# A nanobody against a KTSC domain: loops, a helix and a histidine

A histidine sits just past the end of a helix in the target, a KTSC domain-containing protein from Pseudomonadota. Its ring offers a binder both a flat face to pack against and nitrogens for hydrogen bonding. The site continues along that helix and across to a neighboring loop rich in glycine and serine.

Target sequence: MERYRNLSGESGVVAYEAGVDFIRVRFAGGDIYRYDRTRPGARHVERMKRLAQSGRGLSTYISQHVHMAYASKE

Starting nanobody (VHH) sequence: QVQLVESGGGSVQAGGSLRLSCAASGYTFSIGAIAWFRQAPGKGDERVAVIDGFSGYTNYADSVKGRFTISQDNAKNTVYLQMNSLKPEDTALYYCASSRLTDDDEIEWNWGQGTQVTVSS

Computed backbone of the complex, before any changes:
């Protein structure tokens, strides 16, 4: 996984793995959530990849727009 | 837009405790991170505690670690700051803020009005 830069300092996200049609997100407590085309859908996944790469806003986006709509929890 | 109302401020002697509340209204379903900030006289703002609304992740300024605890009650749309072992240097205007993501992928903070905490020697 790649390190999430957390440039705003308020996020519980520590790492992510972006694939063609998915993103896996690791949180500070150790949980890993997978987001893909089945849930929450491709539009959300593409925006989450951009936010993850930018180092800002990923956890805020999840809270505001994705909520509990992950495909799986590992 | 989330609106935030702080309460629980007041005067206390050093070594005492207070619990601040930050009640959110409006679109409570979409709360991002919630943070407590303080502004002491003659000083800039200091973010003393943060909680990530999705994960429950918390982080604290070194100046308050071990003394302050941030927590959330999703059923009441309320975030608390439990302040123990208070010191005179904790005297400040305390205010909460929520994060939101703009359409341009920018983080904005939506601020409350604040509640005064005064700690006497």
């Amino acid at each position: 996984m790649e390190r999430y830069r957390n440039l705003s300092g308020e996020s519980g996200v520590v790492a992510y793995e972006a694939g063609v049609d998915f993103i896996r997100v690791r949180f500070a407590g150790g949980d890993i959530y997978r987001y893909d085309r089945t849930r929450p859908g491709a539009r959300h996944v593409e925006r989450m990849k951009r936010l993850a790469q930018s180092g800002r806003g990923l956890s805020t986006y999840i809270s505001q727009h994705v909520h509990m709509a992950y495909a799986s929890k590992e | 837009q989330v609106q935030l109302v702080e309460s629980g401020g007041g005067s206390v002697q050093a070594g005492g405790s207070l619990r601040l509340s930050c009640a959110a209204s409006g679109y409570t379903f979409s709360i991002g991170a919630i943070a407590w900030f303080r502004q002491a006289p003659g000083k800039g703002d200091e973010r003393v505690a943060v909680i990530d609304g999705f994960s429950g992740y918390t982080n604290y300024a070194d100046s308050v670690k071990g003394r302050f605890t941030i927590s959330q009650d999703n059923a009441k749309n309320t975030v608390y700051l439990q302040m123990n072992s208070l010191k005179p240097e904790d005297t400040a205007l305390y205010y909460c803020a929520s994060s939101r993501l703009t359409d341009d992928d920018e983080i904005e903070w939506n601020w409350g009005q604040g509640t005064q905490v005064t700690v006497s020697s």

All structures and binding effects here are computed rather than measured, and they may be mistaken. Residues are numbered sequentially along each chain, without an antibody numbering scheme.

In the starting model, the binder's CDR1 meets the histidine, target H67, and nearby Q64. CDR2 reaches from the target's E10–G12 loop to its strand residue F27, while CDR3 lies against the helical residues R47, L51, T60 and Y61. Each mutant is made from, and compared with, the best design so far, called the working design.

## Around the helix and the glycine-rich loop

Modeling suggests that, upon S30K+G32R, the binder loses affinity for the target. In CDR1, S30 originally hydrogen-bonds to the backbone of target Q64, and G32 only grazes target S63. The mutant has no reliable pose, so its contacts are unknown. Long, positively charged side chains may be hard to fit so close to the helix, but neither substitution can be blamed individually.

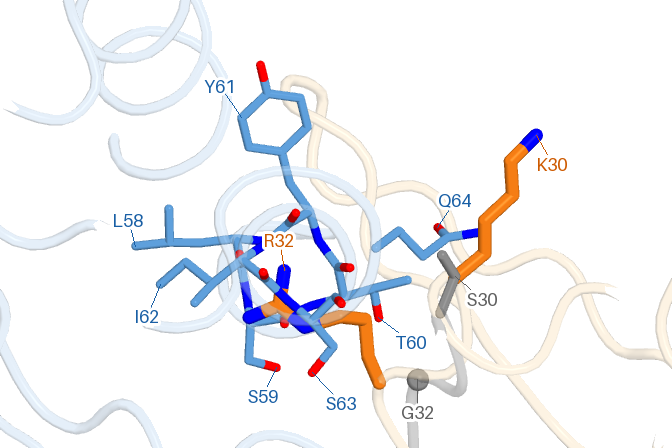
S30K+G32R is laid onto the earlier pose beside target residues L58 to Q64, with old side chains in gray, new ones in orange and the target in blue. Here and below, any dashes link polar atoms that lie close in one sampled model; the description keeps to bonds found in a majority of the models.

With V50N+W109Y, predicted affinity stays about level with the working design. In CDR2, N50 packs against target E10 as valine does, and its amide adds a hydrogen bond to that residue's backbone. Position 109 in CDR3 makes no steady contact with either ring. The binder's framework R47 gains a salt bridge to E10 but loses its bond to target G9, and binder S30 and A33 lose packing. These gains and losses may cancel, and the pair is not kept.

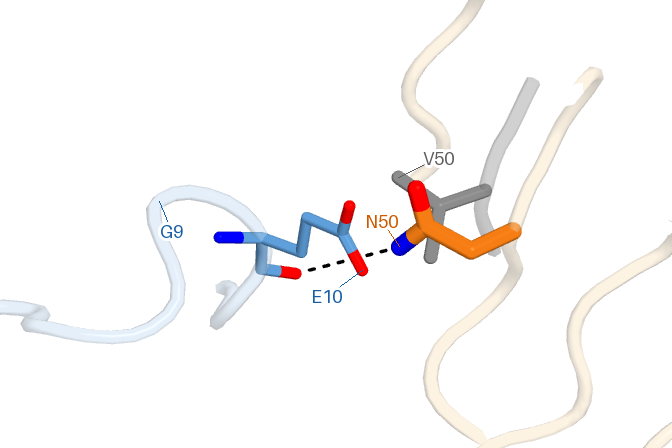
V50N is shown with target G9 and E10.

Relative to the working design, R100G is predicted to make the interaction neither stronger nor weaker. This CDR3 position only brushes target T60 and Q64, with or without a side chain, which suggests that the arginine contributes little. Packing on Q64 passes from binder S30 to F29. The working design keeps R100.

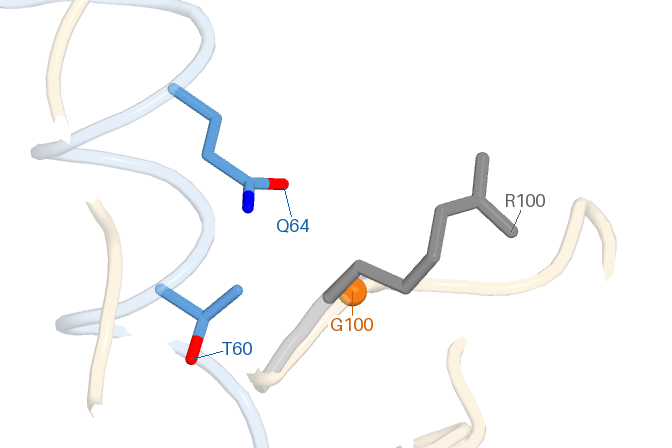
R100G is shown with target T60 and Q64.

Upon S30L+G32K+D52I, the binder is expected to lose affinity. The substitutions remove the side chains that hydrogen-bond to the target backbone, from S30 to Q64 and from D52 in CDR2 to G12, and they add bulk at position 32. Leucine and isoleucine cannot supply such bonds, which is a plausible cost. No dependable pose emerges, however, and the three effects cannot be separated.

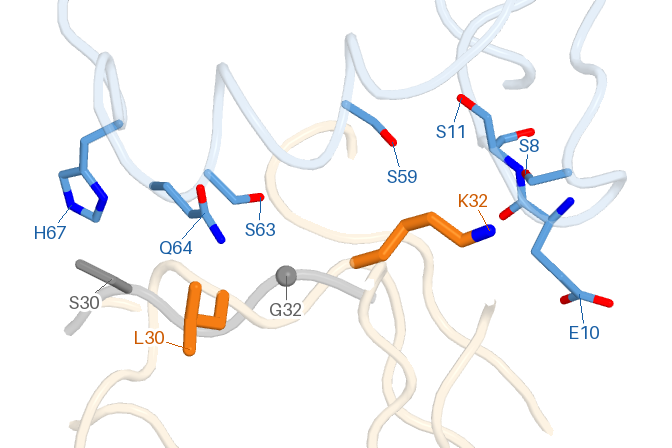
S30L and G32K are shown with target residues including S59, S63, Q64 and H67.

For I31Y, computed affinity is essentially unchanged. I31 in CDR1 scarcely reaches target S63, whereas Y31 bonds to it through its own backbone and packs against H67. Meanwhile binder F29 leaves H67, and binder F54 leaves target I62. The tyrosine seems to trade one contact for another, and I31 stays.

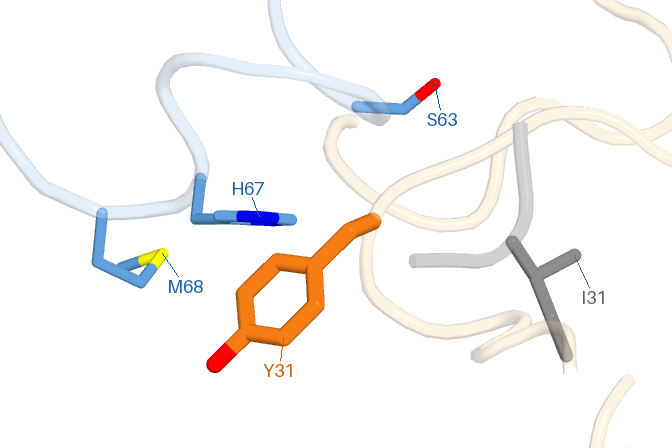
I31Y is shown with target S63, H67 and M68, with the old binder laid onto the new pose.

## Across the three CDRs

Relative to the working design, F29S+R100Y+I107L is predicted to strengthen the interaction. S29 gives up the phenylalanine's packing on target H67, and Y100 remains as peripheral as the arginine. In CDR3, I107 lies on target G57 and T60, whereas L107 meets E10, and binder L101 picks up the contact with G57. CDR3 may settle more comfortably, but the contacts do not clearly explain the gain or assign it to one substitution. All three enter the working design.

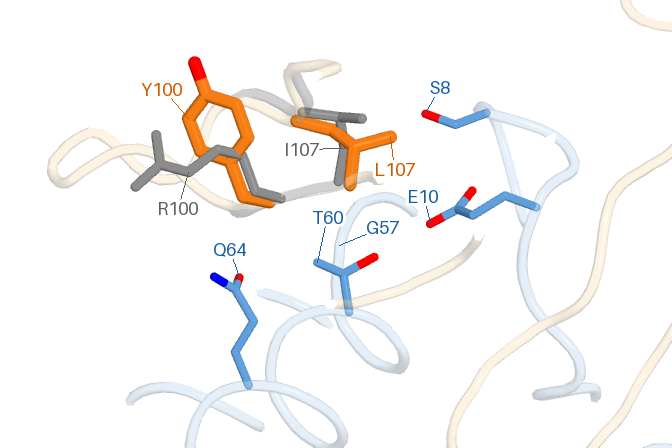
I107L and R100Y are shown with target S8, E10, G57, T60 and Q64.

Modeling suggests that D52T costs the binder affinity. The aspartate hydrogen-bonds to the backbone of target G12, a role well suited to a carboxylate, which readily accepts bonds from backbone amides. Threonine is neutral and branched and has less reach, so it may be unable to take over. Without a trustworthy pose for the mutant, this remains an inference. D52 stays.

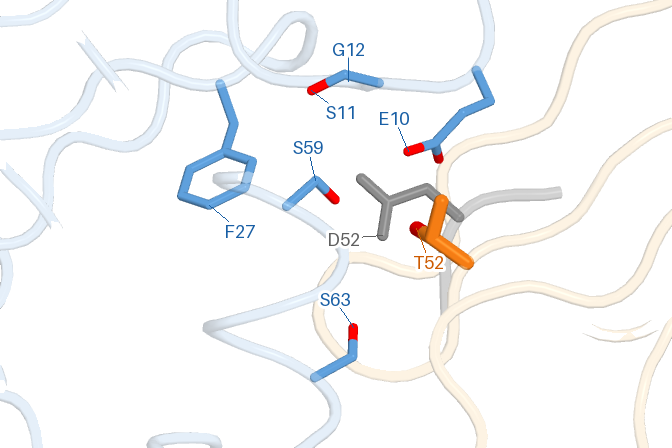
D52T is shown with target residues including E10, S11, G12 and S59.

With G32P+S55R, predicted affinity rises far above that of the working design. In CDR2, S55 packs only on target F27. R55 extends across G12, F27 and I62, hydrogen-bonds to S63, and pairs its backbone with those of target A28 and G29. Arginine suits such a space because it carries a polar tip on a long stem that can lie against nonpolar groups.

Nearby, binder F54 withdraws from target F27, Y33 and I62, while binder Y57 gains a bond to the backbone of target G9. P32 hardly contacts the target, though it may stiffen CDR1. The contacts point toward R55, but this mutant alone cannot divide the credit. Both substitutions are carried forward.

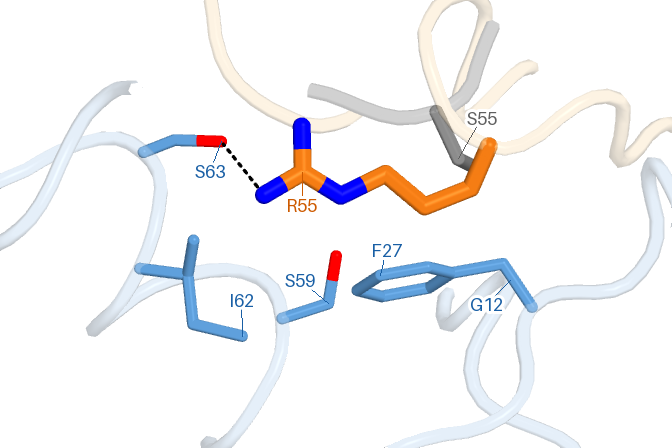
S55R is shown with target G12, F27, S59, I62 and S63.

## The helical face

Relative to the working design, L101F is expected to make the interaction much weaker. L101 in CDR3 packs on target L51 and Y61, and its backbone hydrogen-bonds to Q64. Phenylalanine is also hydrophobic, but its ring is larger and rigid, and the mutant yields no convincing pose. The space between these helical residues probably demands a particular shape as well as a nonpolar surface. L101 is retained.

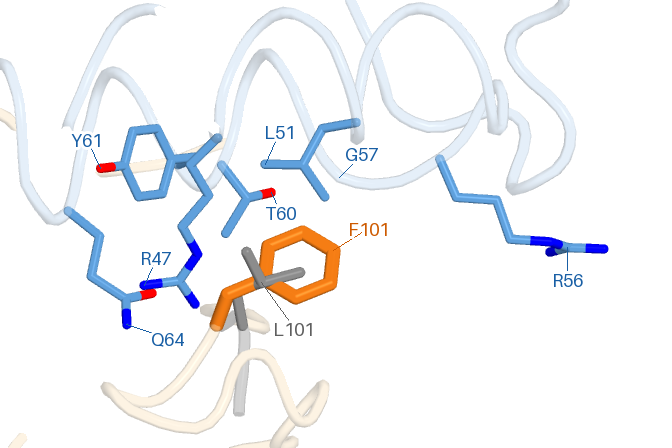
L101F is laid onto the earlier pose among target residues including L51, T60, Y61 and Q64.

Modeling suggests that, upon S29L, the binder gains affinity. In the working design, S29 now bonds to the backbone of target S63 and touches H67. Leucine gives up that bond but spreads over Q64, H65, V66 and H67 at the end of the helix. Its neighbor, binder S30, gains bonds to the S63 backbone and packs on H67.

Position 29 thus appears to benefit from covering the helix end while position 30 handles the polar contacts. The original phenylalanine was replaced in a different background, so it cannot be ranked directly against leucine. S29L joins the working design.

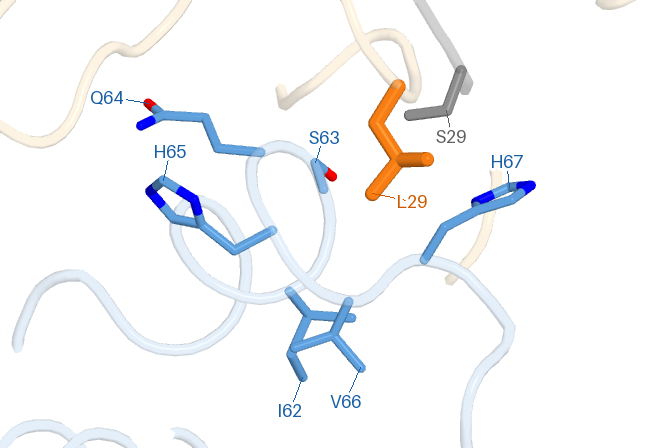
S29L is shown with target residues I62 to H67.

## Polar contacts on both sides of the site

For S30V+D52E+D105E, computed affinity falls far below that of the working design. V30 packs on target S63 and H67 but loses the serine's hydrogen bonds to both. Binder L29 also slips off V66 and H67, and the backbone of binder I31 loses its bond to S63. E52 preserves the bonds that D52 now makes to target G12 and S59, although its packing shifts from G12 to S59.

In CDR3, E105 forms a salt bridge with target R50, replacing the aspartate's bridge to target R47 and its packing on L51. Binder F54 returns to target F27, Y33 and I62. Even these conservative-looking substitutions rearrange much of the interface, and the loss cannot be pinned on any one of them. None is kept.

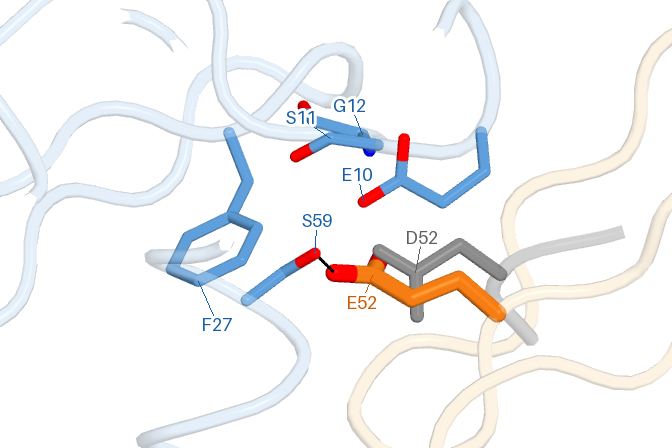
D52E is shown with target E10, S11, G12, F27 and S59.

Relative to the working design, D52Q is predicted to weaken the interaction greatly. D52 links the target's loop to its helix through G12 and S59. Glutamine can form hydrogen bonds, but it is longer and uncharged, and no reliable pose is found. Taken with D52T, this suggests that polarity alone is insufficient and that aspartate's length, its charge or both matter here.

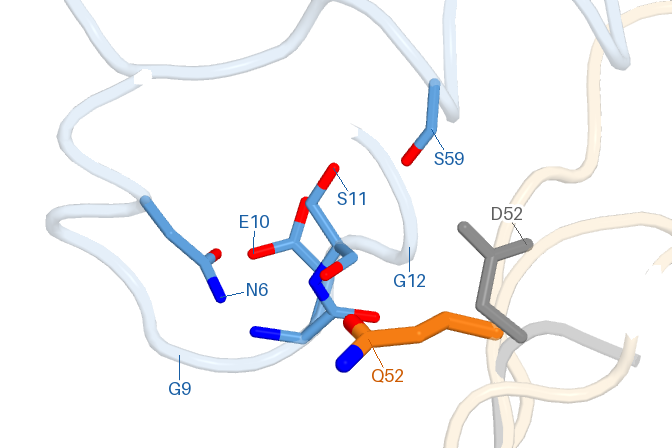
D52Q is laid onto the earlier pose near target residues including E10, S11, G12 and S59.

Upon P32G+D52E+Y100R, the modeled binder loses a great deal of affinity. Positions 32 and 100, both at the margin of the helix, revert to their starting residues, while position 52 keeps its charge and grows longer. There is no dependable pose to inspect. Both mutants containing E52 fare poorly, consistent with a need for a short side chain, but neither isolates it, and a more flexible CDR1 could also contribute.

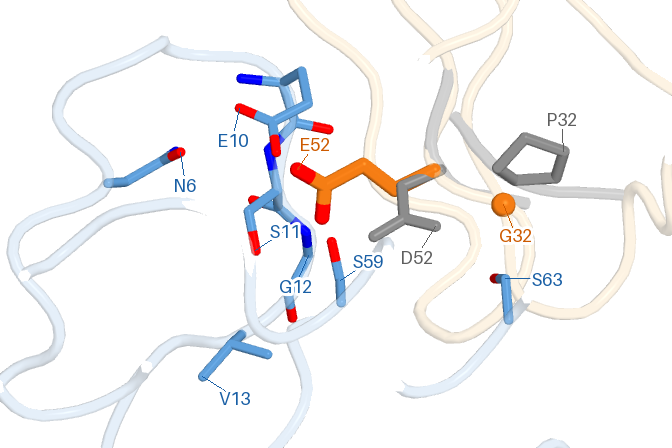
D52E and P32G are laid onto the earlier pose near target residues including G12, S59 and S63.

With S30L alone, predicted affinity drops sharply from the working design. Like valine, leucine packs on target S63 and H67 without reproducing the serine's hydrogen bonds. The disturbance spreads along CDR1, as L29 loses target Q64 and V66 and I31 loses its bond to S63. A small hydroxyl side chain apparently lets this loop lie close to the helix, which also fits the earlier mutants bearing lysine, leucine or valine here. S30 stays.

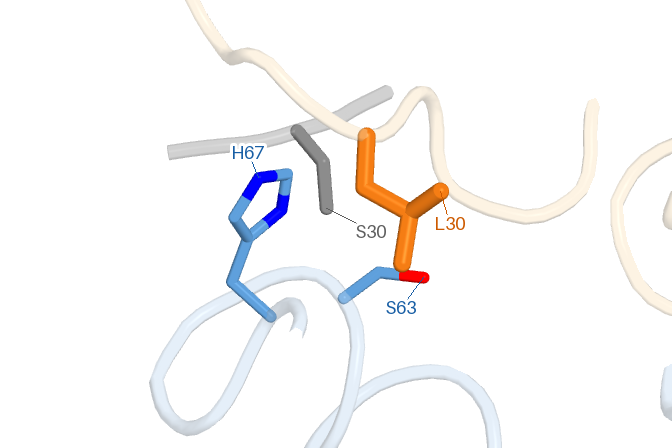
S30L is shown with target S63 and H67.

## CDR2 and its neighbors

Relative to the working design, I31R+F54A+Y57G is expected to make the interaction far weaker. The backbone of I31 bonds to target S63, and F54 packs on H67. Y57 covers target E10, S11, G12 and A28 while bonding to the backbone of G9. Removing both aromatic rings probably strips away useful surface, and the new arginine may disturb CDR1. The mutant has no credible pose, so the individual costs remain unknown, and it is set aside.

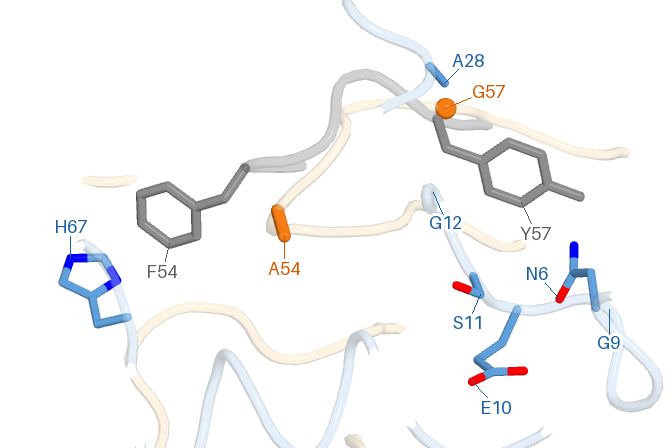
Y57G and F54A are laid onto the earlier pose near target residues G9 to G12, A28 and H67.

Modeling suggests that, upon R55S, the binder loses much of its affinity. Serine retains only the packing on target F27. The contacts with G12 and I62 disappear, as do the hydrogen bonds to A28, G29, S59 and S63. Binder D52 and I31 also lose their bonds to the helix, and F54 moves from H67 to target F27, Y33 and M68.

Because P32 is still present, this reversion isolates the arginine and supports a major role for it in the earlier gain. R55 seems to hold its neighbors in position as well as making its own contacts, and it is retained.

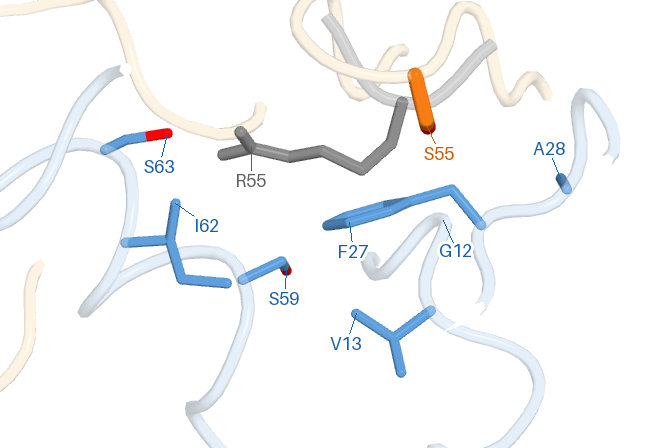
R55S is shown with target residues including G12, F27, A28, S59, I62 and S63.

## What the target asks of a binder

The best design overall carries F29L+G32P+S55R+R100Y+I107L. It is predicted to bind far better than the starting nanobody, and its interface is modeled with confidence.

Final sequence: QVQLVESGGGSVQAGGSLRLSCAASGYTLSIPAIAWFRQAPGKGDERVAVIDGFRGYTNYADSVKGRFTISQDNAKNTVYLQMNSLKPEDTALYYCASSYLTDDDELEWNWGQGTQVTVSS

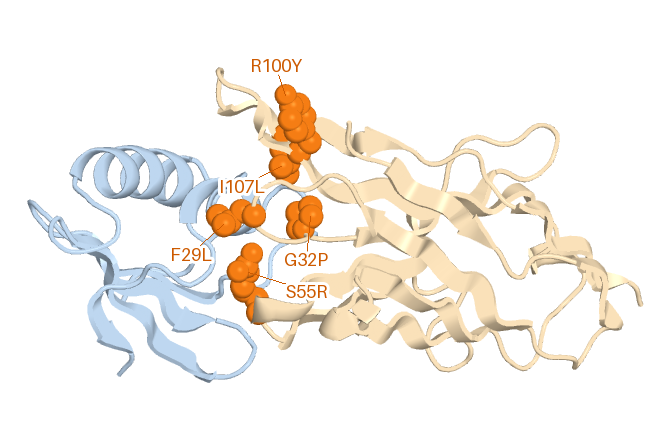
The whole final complex is shown with the target in pale blue, the binder in pale orange and the side chains that differ from the start as orange spheres.

The predictions favor a CDR2 that ties the target's glycine-rich loop to its helix. That calls for arginine at binder position 55, reaching across F27 and I62 to S59 and S63, and aspartate at 52, bonding to G12 and S59. The rings of binder F54 and Y57 cover H67 and the loop, respectively, although their separate contributions are untested.

At the helix end, the models prefer leucine over serine at binder position 29, beside a small, hydrogen-bonding serine at 30. On the helical face they favor leucine at 101, against target L51 and Y61. Binder D105 supplies a salt bridge to target R47, but its value is not isolated, and neither is that of P32, Y100 or L107.

Binder positions 31, 50, 100 and 109 appear more tolerant, at least for some substitutions in the starting background. The changes to avoid, according to the predictions, are shortening R55, replacing D52 even with a similar polar residue, putting a bulky nonpolar side chain at 30, and enlarging L101 to an aromatic ring.